# Fitting a small helical binder to a CRAL-TRIO protein

A largely oily protein surface poses a chemical problem: a partner has to shield it from water, match its shape and accommodate the charged groups scattered around it. The target here, a CRAL-TRIO domain-containing protein from an unclassified Prasinovirus, offers such a site, built mostly from helices.

Target sequence, possibly one domain of the protein: MDWLRFDPDPDAGILRVEILVGRLIELQPATLEETDEFCKEIYPILDKITRTCLTHDLKQICTANMEGVDMTGIKPVTMMRIIWNIYEHTKSCILLQKCEVHGGGSLFNTLVDAVKGFLPRFMRGMIVLI

Starting binder, 82 residues: GKKEAIQFILKIFKQIYNEYINDPDGKKLFKDVIKAIEKGKASTKEINELRKRLEELKASGKYPEDILVKAILFLMVFHKLQ

Predicted structure:
């Protein structure tokens, strides 16, 4: 899996996760059923990230890298399903301290700001637009 | 900006329409939503009527609930952004 990478930094007390959004768009499934099957391949790495964080007492910082990404081919409902499935799989062990979105530009900044008003308060502070 | 965000919301509704909606009443509803978003402006009354129709479609159980929850969410985001 080349679009999700993680790098523990025990001296800093964190585990860094990077999501390469452009590559994920290239690999995106065509249907909801295929999306759920695609997510099953993600779950083992999410479990490894969780175990690594628990073993070394780390908090997770996630970076969604959107620099230079061509959004033309995106299937937004598919992408939201993937994000939801990741959340549902990991919600029992909340280790995420922050999610940084890099290179989202005015599009993502506007969308995220508008969506934040419909999110629980604790989630609003976790998303940082870079 | 705001125009780009509304175009992204339009993509969301078009994906749902093309890939998931298959009954005539549902297709009519999604066409009405898509047309409102393409105009770039809808009154609060128009938004409330479209929302009510989406809630009814969700309650019917014809489609996955999470798809209709997303549709309702992004209709309200469109209302906020316009």

The binder meets the target mainly through its helices 1 and 4. Each trial mutates the incumbent, the best design so far. All structures and binding outcomes here come from computation, not from experiment.

## The surface around target V77

Trial 1 changes Q to E at position 15, D to F at position 66 and F to Y at position 78. The binder's Q15 touches target K75 and hydrogen-bonds to T78 and the V77 backbone, D66 forms a salt bridge with target R81, and F78 has no steady contact. Predicted binding is improved, and all three mutations carry forward. E15 loses the T78 bond, Y78 stays uninvolved, and F66 rests against target L32, M80, R81 and W84. Covering that largely nonpolar patch may outweigh the lost salt bridge, though this trial cannot apportion credit.

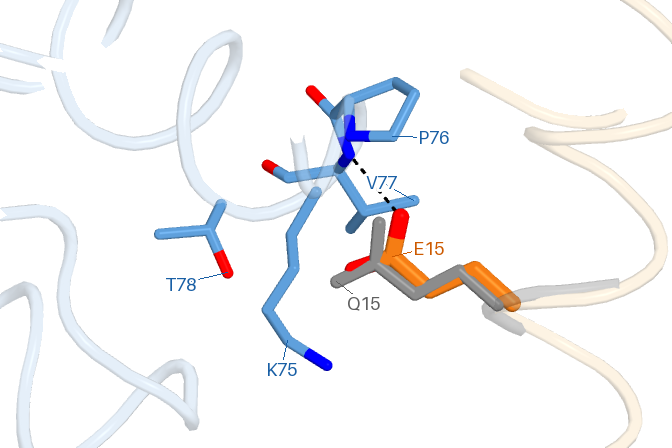
Q to E at position 15 near target K75, P76, V77 and T78, with the old side chain gray, the new one orange and target residues blue. Throughout, dashed lines are the polar contacts of just the one model drawn; some don't hold up in repeat predictions, and the text doesn't count them.

Trial 2 changes E to K at position 15, where the glutamate touches target K75 and hydrogen-bonds to the V77 backbone. The variant is expected to be a much weaker binder, and it cannot be placed reliably on the target. Repulsion from K75 is a plausible cause, as is losing a hydrogen-bond acceptor that both Q and E supply.

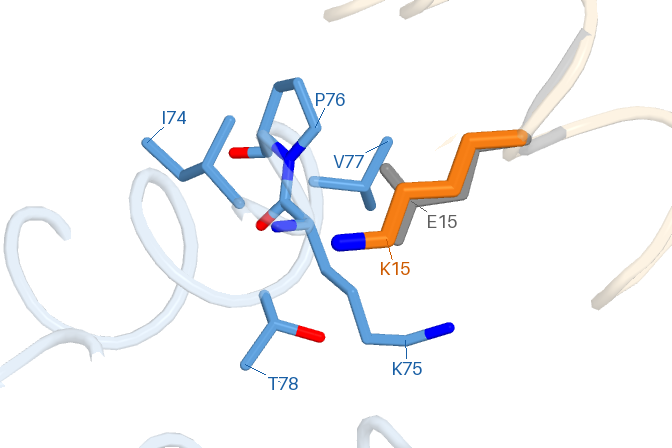
E to K at position 15, overlaid on the earlier design's pose, near target K75 and V77.

Trial 3 changes I to M at position 9 and K to W at position 11. I9 touches target L111, while K11 lies against target I74 and P76 and hydrogen-bonds to the T72 backbone. This design is expected to be a stronger binder and becomes the incumbent. M9 still meets L111, and W11 covers I74 and P76 without the hydrogen bond. A broad ring may suit these nonpolar residues better than lysine, but the methionine could also contribute.

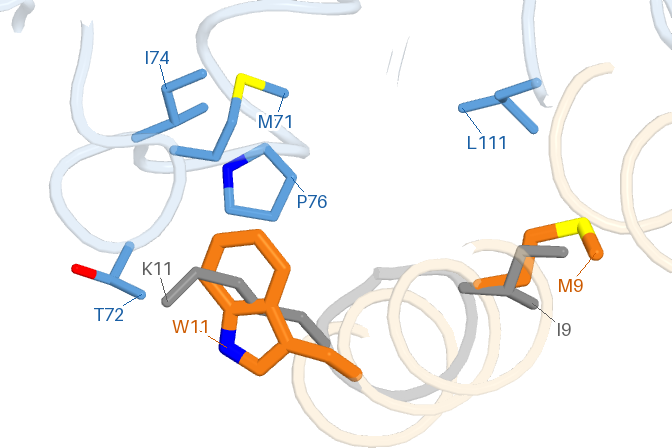
K to W at position 11 and I to M at position 9, with target I74, P76 and L111.

Trial 4 changes G to S at position 1, E to R at position 65 and I to F at position 67. The backbone of G1 hydrogen-bonds to target S106, E65 grazes target W84, and I67 touches target V77. Predicted binding is sharply reduced, with no trustworthy pose. The phenyl ring might crowd V77, but the cause cannot be traced to any one mutation.

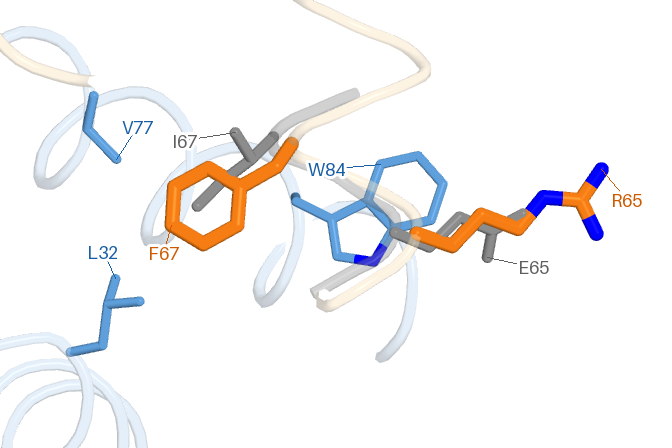
I to F at position 67 and E to R at position 65, with target L32, V77 and W84.

Trial 5 changes Y to I at position 20, where the tyrosine spans target L32 and V77. A much weaker binder is expected. I20 keeps V77 but misses L32, and the binder's E15 and F66 both lose touch with V77. The shorter, branched side chain probably cannot reach across this patch, loosening the packing nearby.

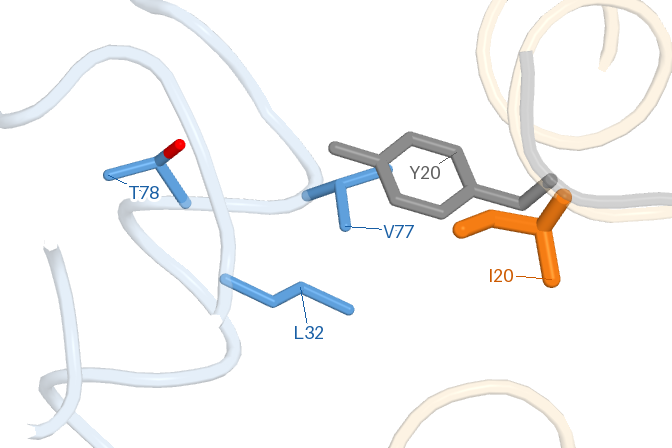
Y to I at position 20, with target L32, V77 and T78.

## Helix 1, from target L107 to P76

Trial 6 changes F to L at position 8 and W to K at position 11. F8 touches target M71, L107 and L111, and W11 covers target I74 and P76. Predicted binding is greatly reduced, and the binder's placement becomes uncertain. Removing two rings probably leaves nonpolar surface poorly covered. Earlier designs dock with K11, so lysine there is unlikely to be the whole explanation.

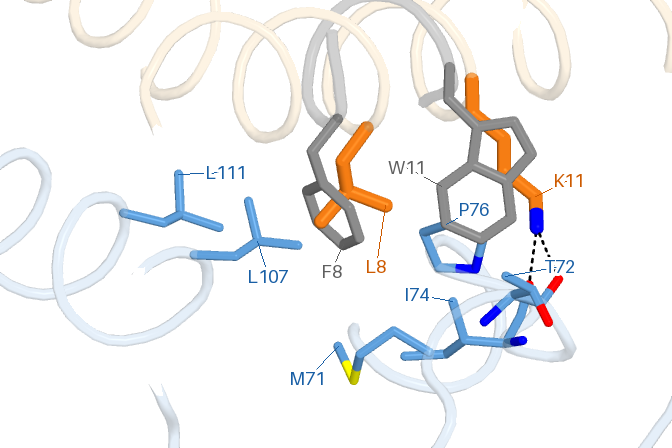
W to K at position 11 and F to L at position 8, with target M71, I74, P76, L107 and L111.

Trial 7 changes G to Q at position 1, M to I at position 9 and I to L at position 12. The original residues contact target S106, L111 and P76, respectively. The result is expected to be a far weaker binder. Q1 touches S106 without the backbone hydrogen bond, I9 only brushes L111, and L12 reaches target M80 as well as P76. The binder's F8 also trades target L107 for P76. These mixed gains and losses do not clearly explain so large a drop.

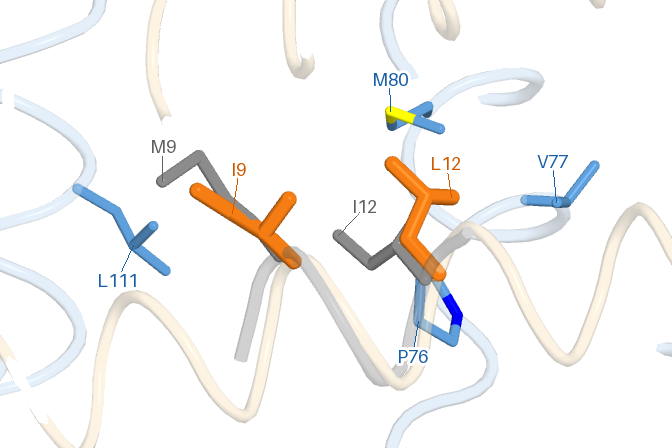
I to L at position 12 and M to I at position 9, with target P76, M80 and L111.

Trial 8 changes E to I at position 15 and Y to F at position 20. E15 now lies against target P76 and V77, and Y20 against target L32 and V77. Predicted binding is strongly reduced, and no dependable pose emerges. Both mutations remove polar groups, so this edge of the interface may need some polarity, although neither is tested alone.

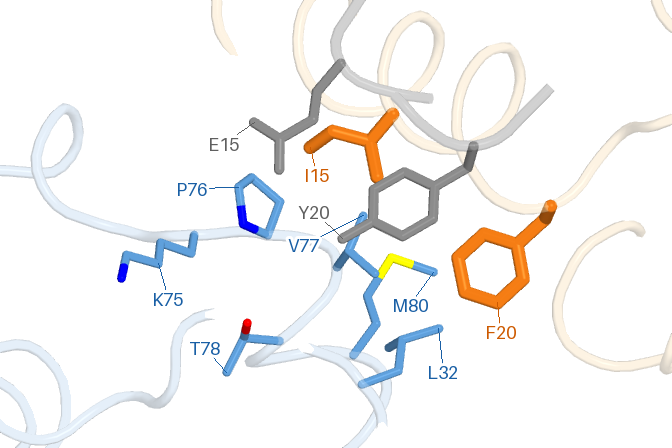
E to I at position 15 and Y to F at position 20, with target L32, K75, P76 and V77.

## Along helix 4

Trial 9 changes F to P at position 66, whose ring contacts target L32, V77, M80, R81 and W84. This variant is expected to be a much weaker binder and lacks a convincing pose. Proline offers little to fill the ring's space, and its inability to donate a backbone hydrogen bond may also disturb the helix.

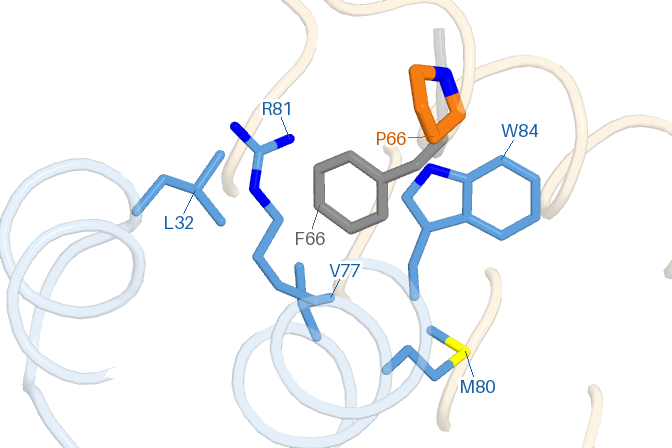
F to P at position 66, with target L32, V77, M80, R81 and W84.

Trial 10 changes K to V at position 80 and L to W at position 81. The binder's K80 skims target A114, G117 and F118, while its L81 rests on A114. Predicted binding is heavily reduced, with the docking left unresolved. Tryptophan may be too bulky here, or valine may weaken the helix.

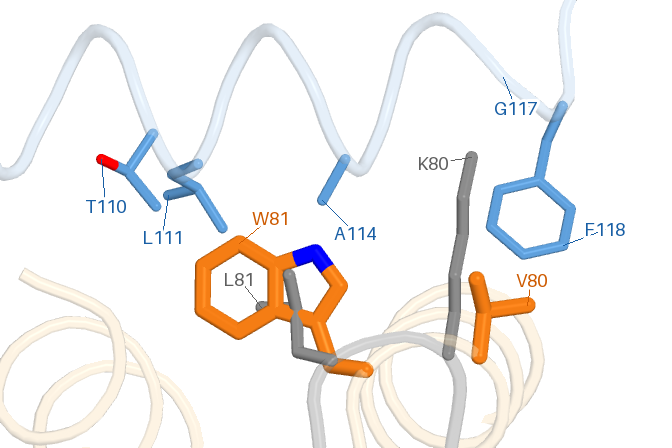
L to W at position 81 and K to V at position 80, with target A114, G117 and F118.

Trial 11 changes F to K at position 66 and K to H at position 80. F66 covers the patch around target M80 and W84, and K80 lightly touches the target near F118. Again a far weaker binder is expected, without a reliable pose. Lysine would put a positive charge on a nonpolar patch beside target R81, a likely liability, though the histidine's effect is unknown.

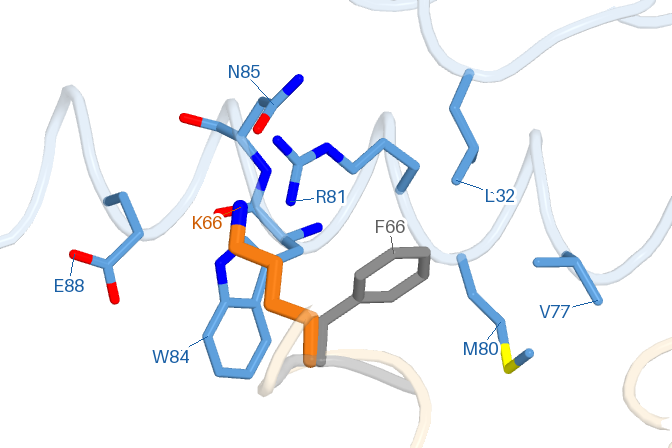
F to K at position 66, overlaid on the earlier design's pose, near target M80, R81 and W84.

## Where both helices meet the target

Trial 12 changes I to M at position 16 and V to I at position 69. I16 makes only glancing contact with target V77, and V69 sits against target W84. Predicted binding is much reduced, and the complex is poorly defined. The contacts offer no clear reason why such conservative mutations should cost so much.

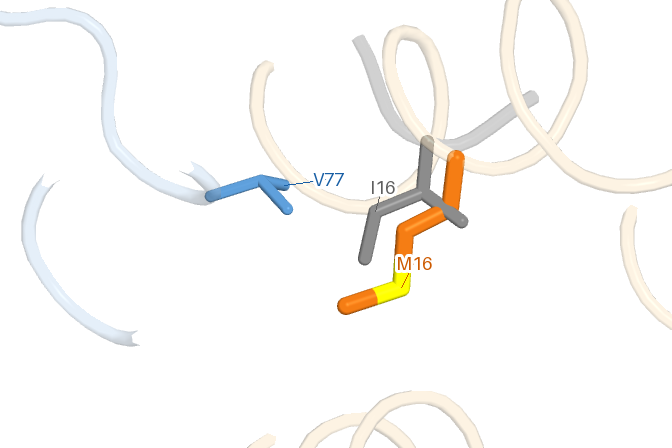
I to M at position 16, beside target V77.

Trial 13 changes E to P at position 4, E to I at position 15 and L to F at position 73. E4 touches target L107, E15 target P76 and V77, and L73 target F118. The design is expected to be a much weaker binder, with no credible placement. Isoleucine at 15 is shared with trial 8, which casts suspicion on it, but a proline in helix 1 or crowding at F118 could also be responsible.

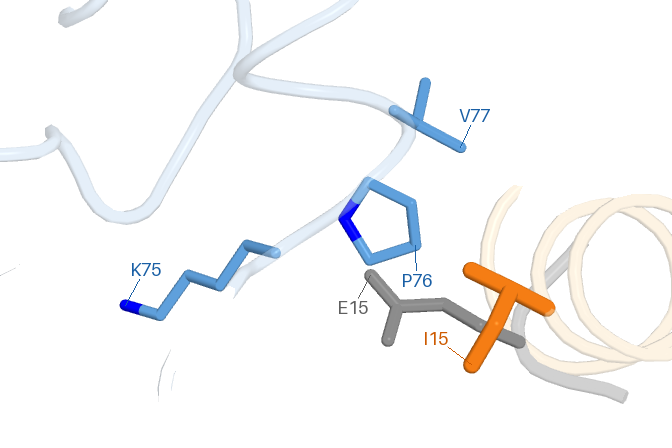
E to I at position 15, with target K75, P76 and V77.

Trial 14 changes E to A at position 4 and I to E at position 12, residues that contact target L107 and P76, respectively. Predicted binding is steeply reduced, and the pose is uncertain. The likelier cause is E12, since burying a charge against a nonpolar proline is costly, but the alanine cannot be ruled out.

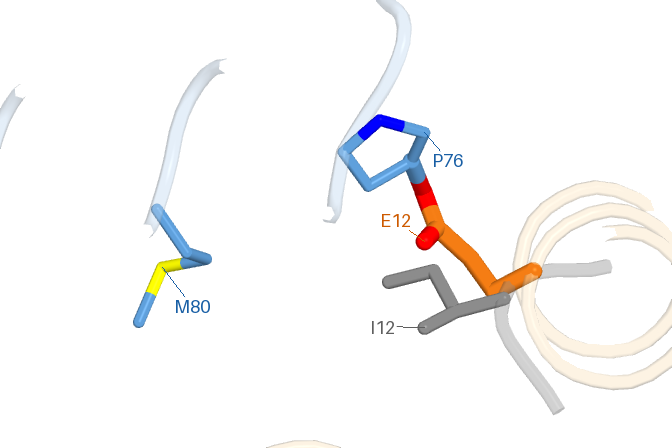
I to E at position 12, with target P76 and M80.

Trial 15 changes W to K at position 11 and F to D at position 66. W11 covers target I74 and P76, and F66 the patch around target M80. A far weaker binder is expected, and its position cannot be settled. This supports a role for one or both rings. However, the starting design docks with both K11 and D66, so the other accumulated mutations may matter too.

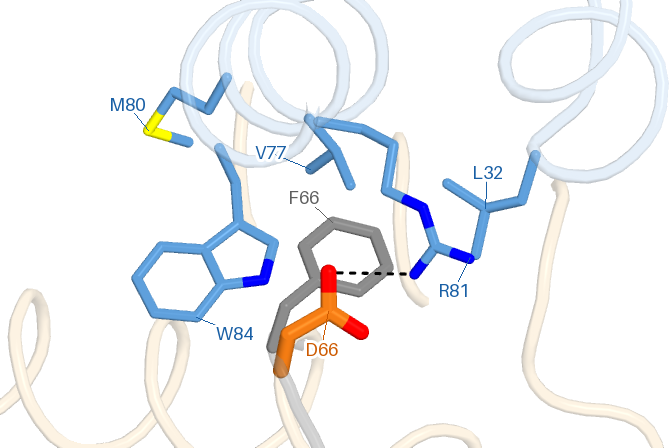
F to D at position 66, with target L32, V77, M80, R81 and W84.

Trial 16 changes K to F at position 70, where the lysine lies against target M80. Predicted binding is greatly improved, and the mutation is kept. F70 holds on to M80 and reaches target I83, while the binder's E65 and K80 settle against W84 and A114, although its I67 and F74 lose contacts. The ring probably covers this oily spot without the cost of partly burying a charge.

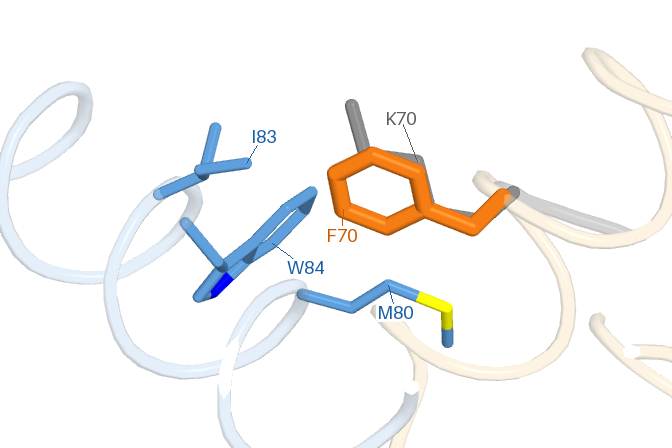
K to F at position 70, with target M80, I83 and W84.

## What the target wants

The best design is that of trial 16, which carries M9, W11, E15, F66, F70 and Y78. It has a confidently modelled interface and is expected to be a much stronger binder than the starting design.

Final sequence: GKKEAIQFMLWIFKEIYNEYINDPDGKKLFKDVIKAIEKGKASTKEINELRKRLEELKASGKYPEFILVFAILFLMVYHKLQ

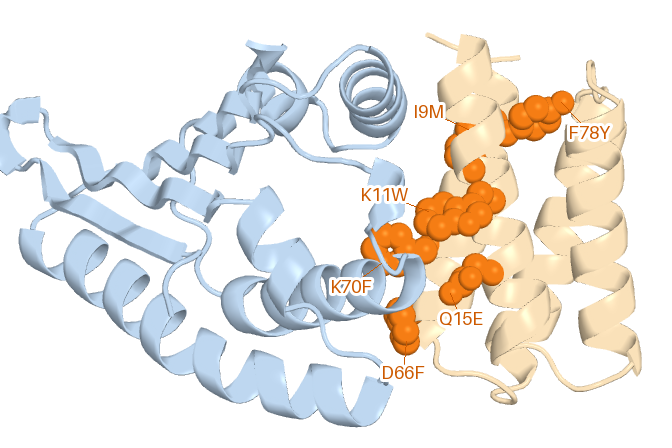
The final complex, with the target pale blue, the binder pale orange and side chains that differ from the start as orange spheres.

The predictions favor aromatic rings over the target's nonpolar patches. Single mutations support binder F70 against M80 and I83, F66 against the patch from L32 to W84, and Y20 across L32 and V77. Grouped mutations give less direct support for F8 and M9 near target L111, and for W11 and a nonpolar I12 on target P76. On helix 4, the binder's L73, M76, V77 and L81 provide nonpolar cover around target A114 and F118, though the trials say little about alternatives there.

The predictions also favor keeping glutamate at binder position 15, near target K75. They argue against lysine at 15, proline at 66 and isoleucine at 20 and, more tentatively, against charges at 12 or 66 and extra bulk at 67 or 81.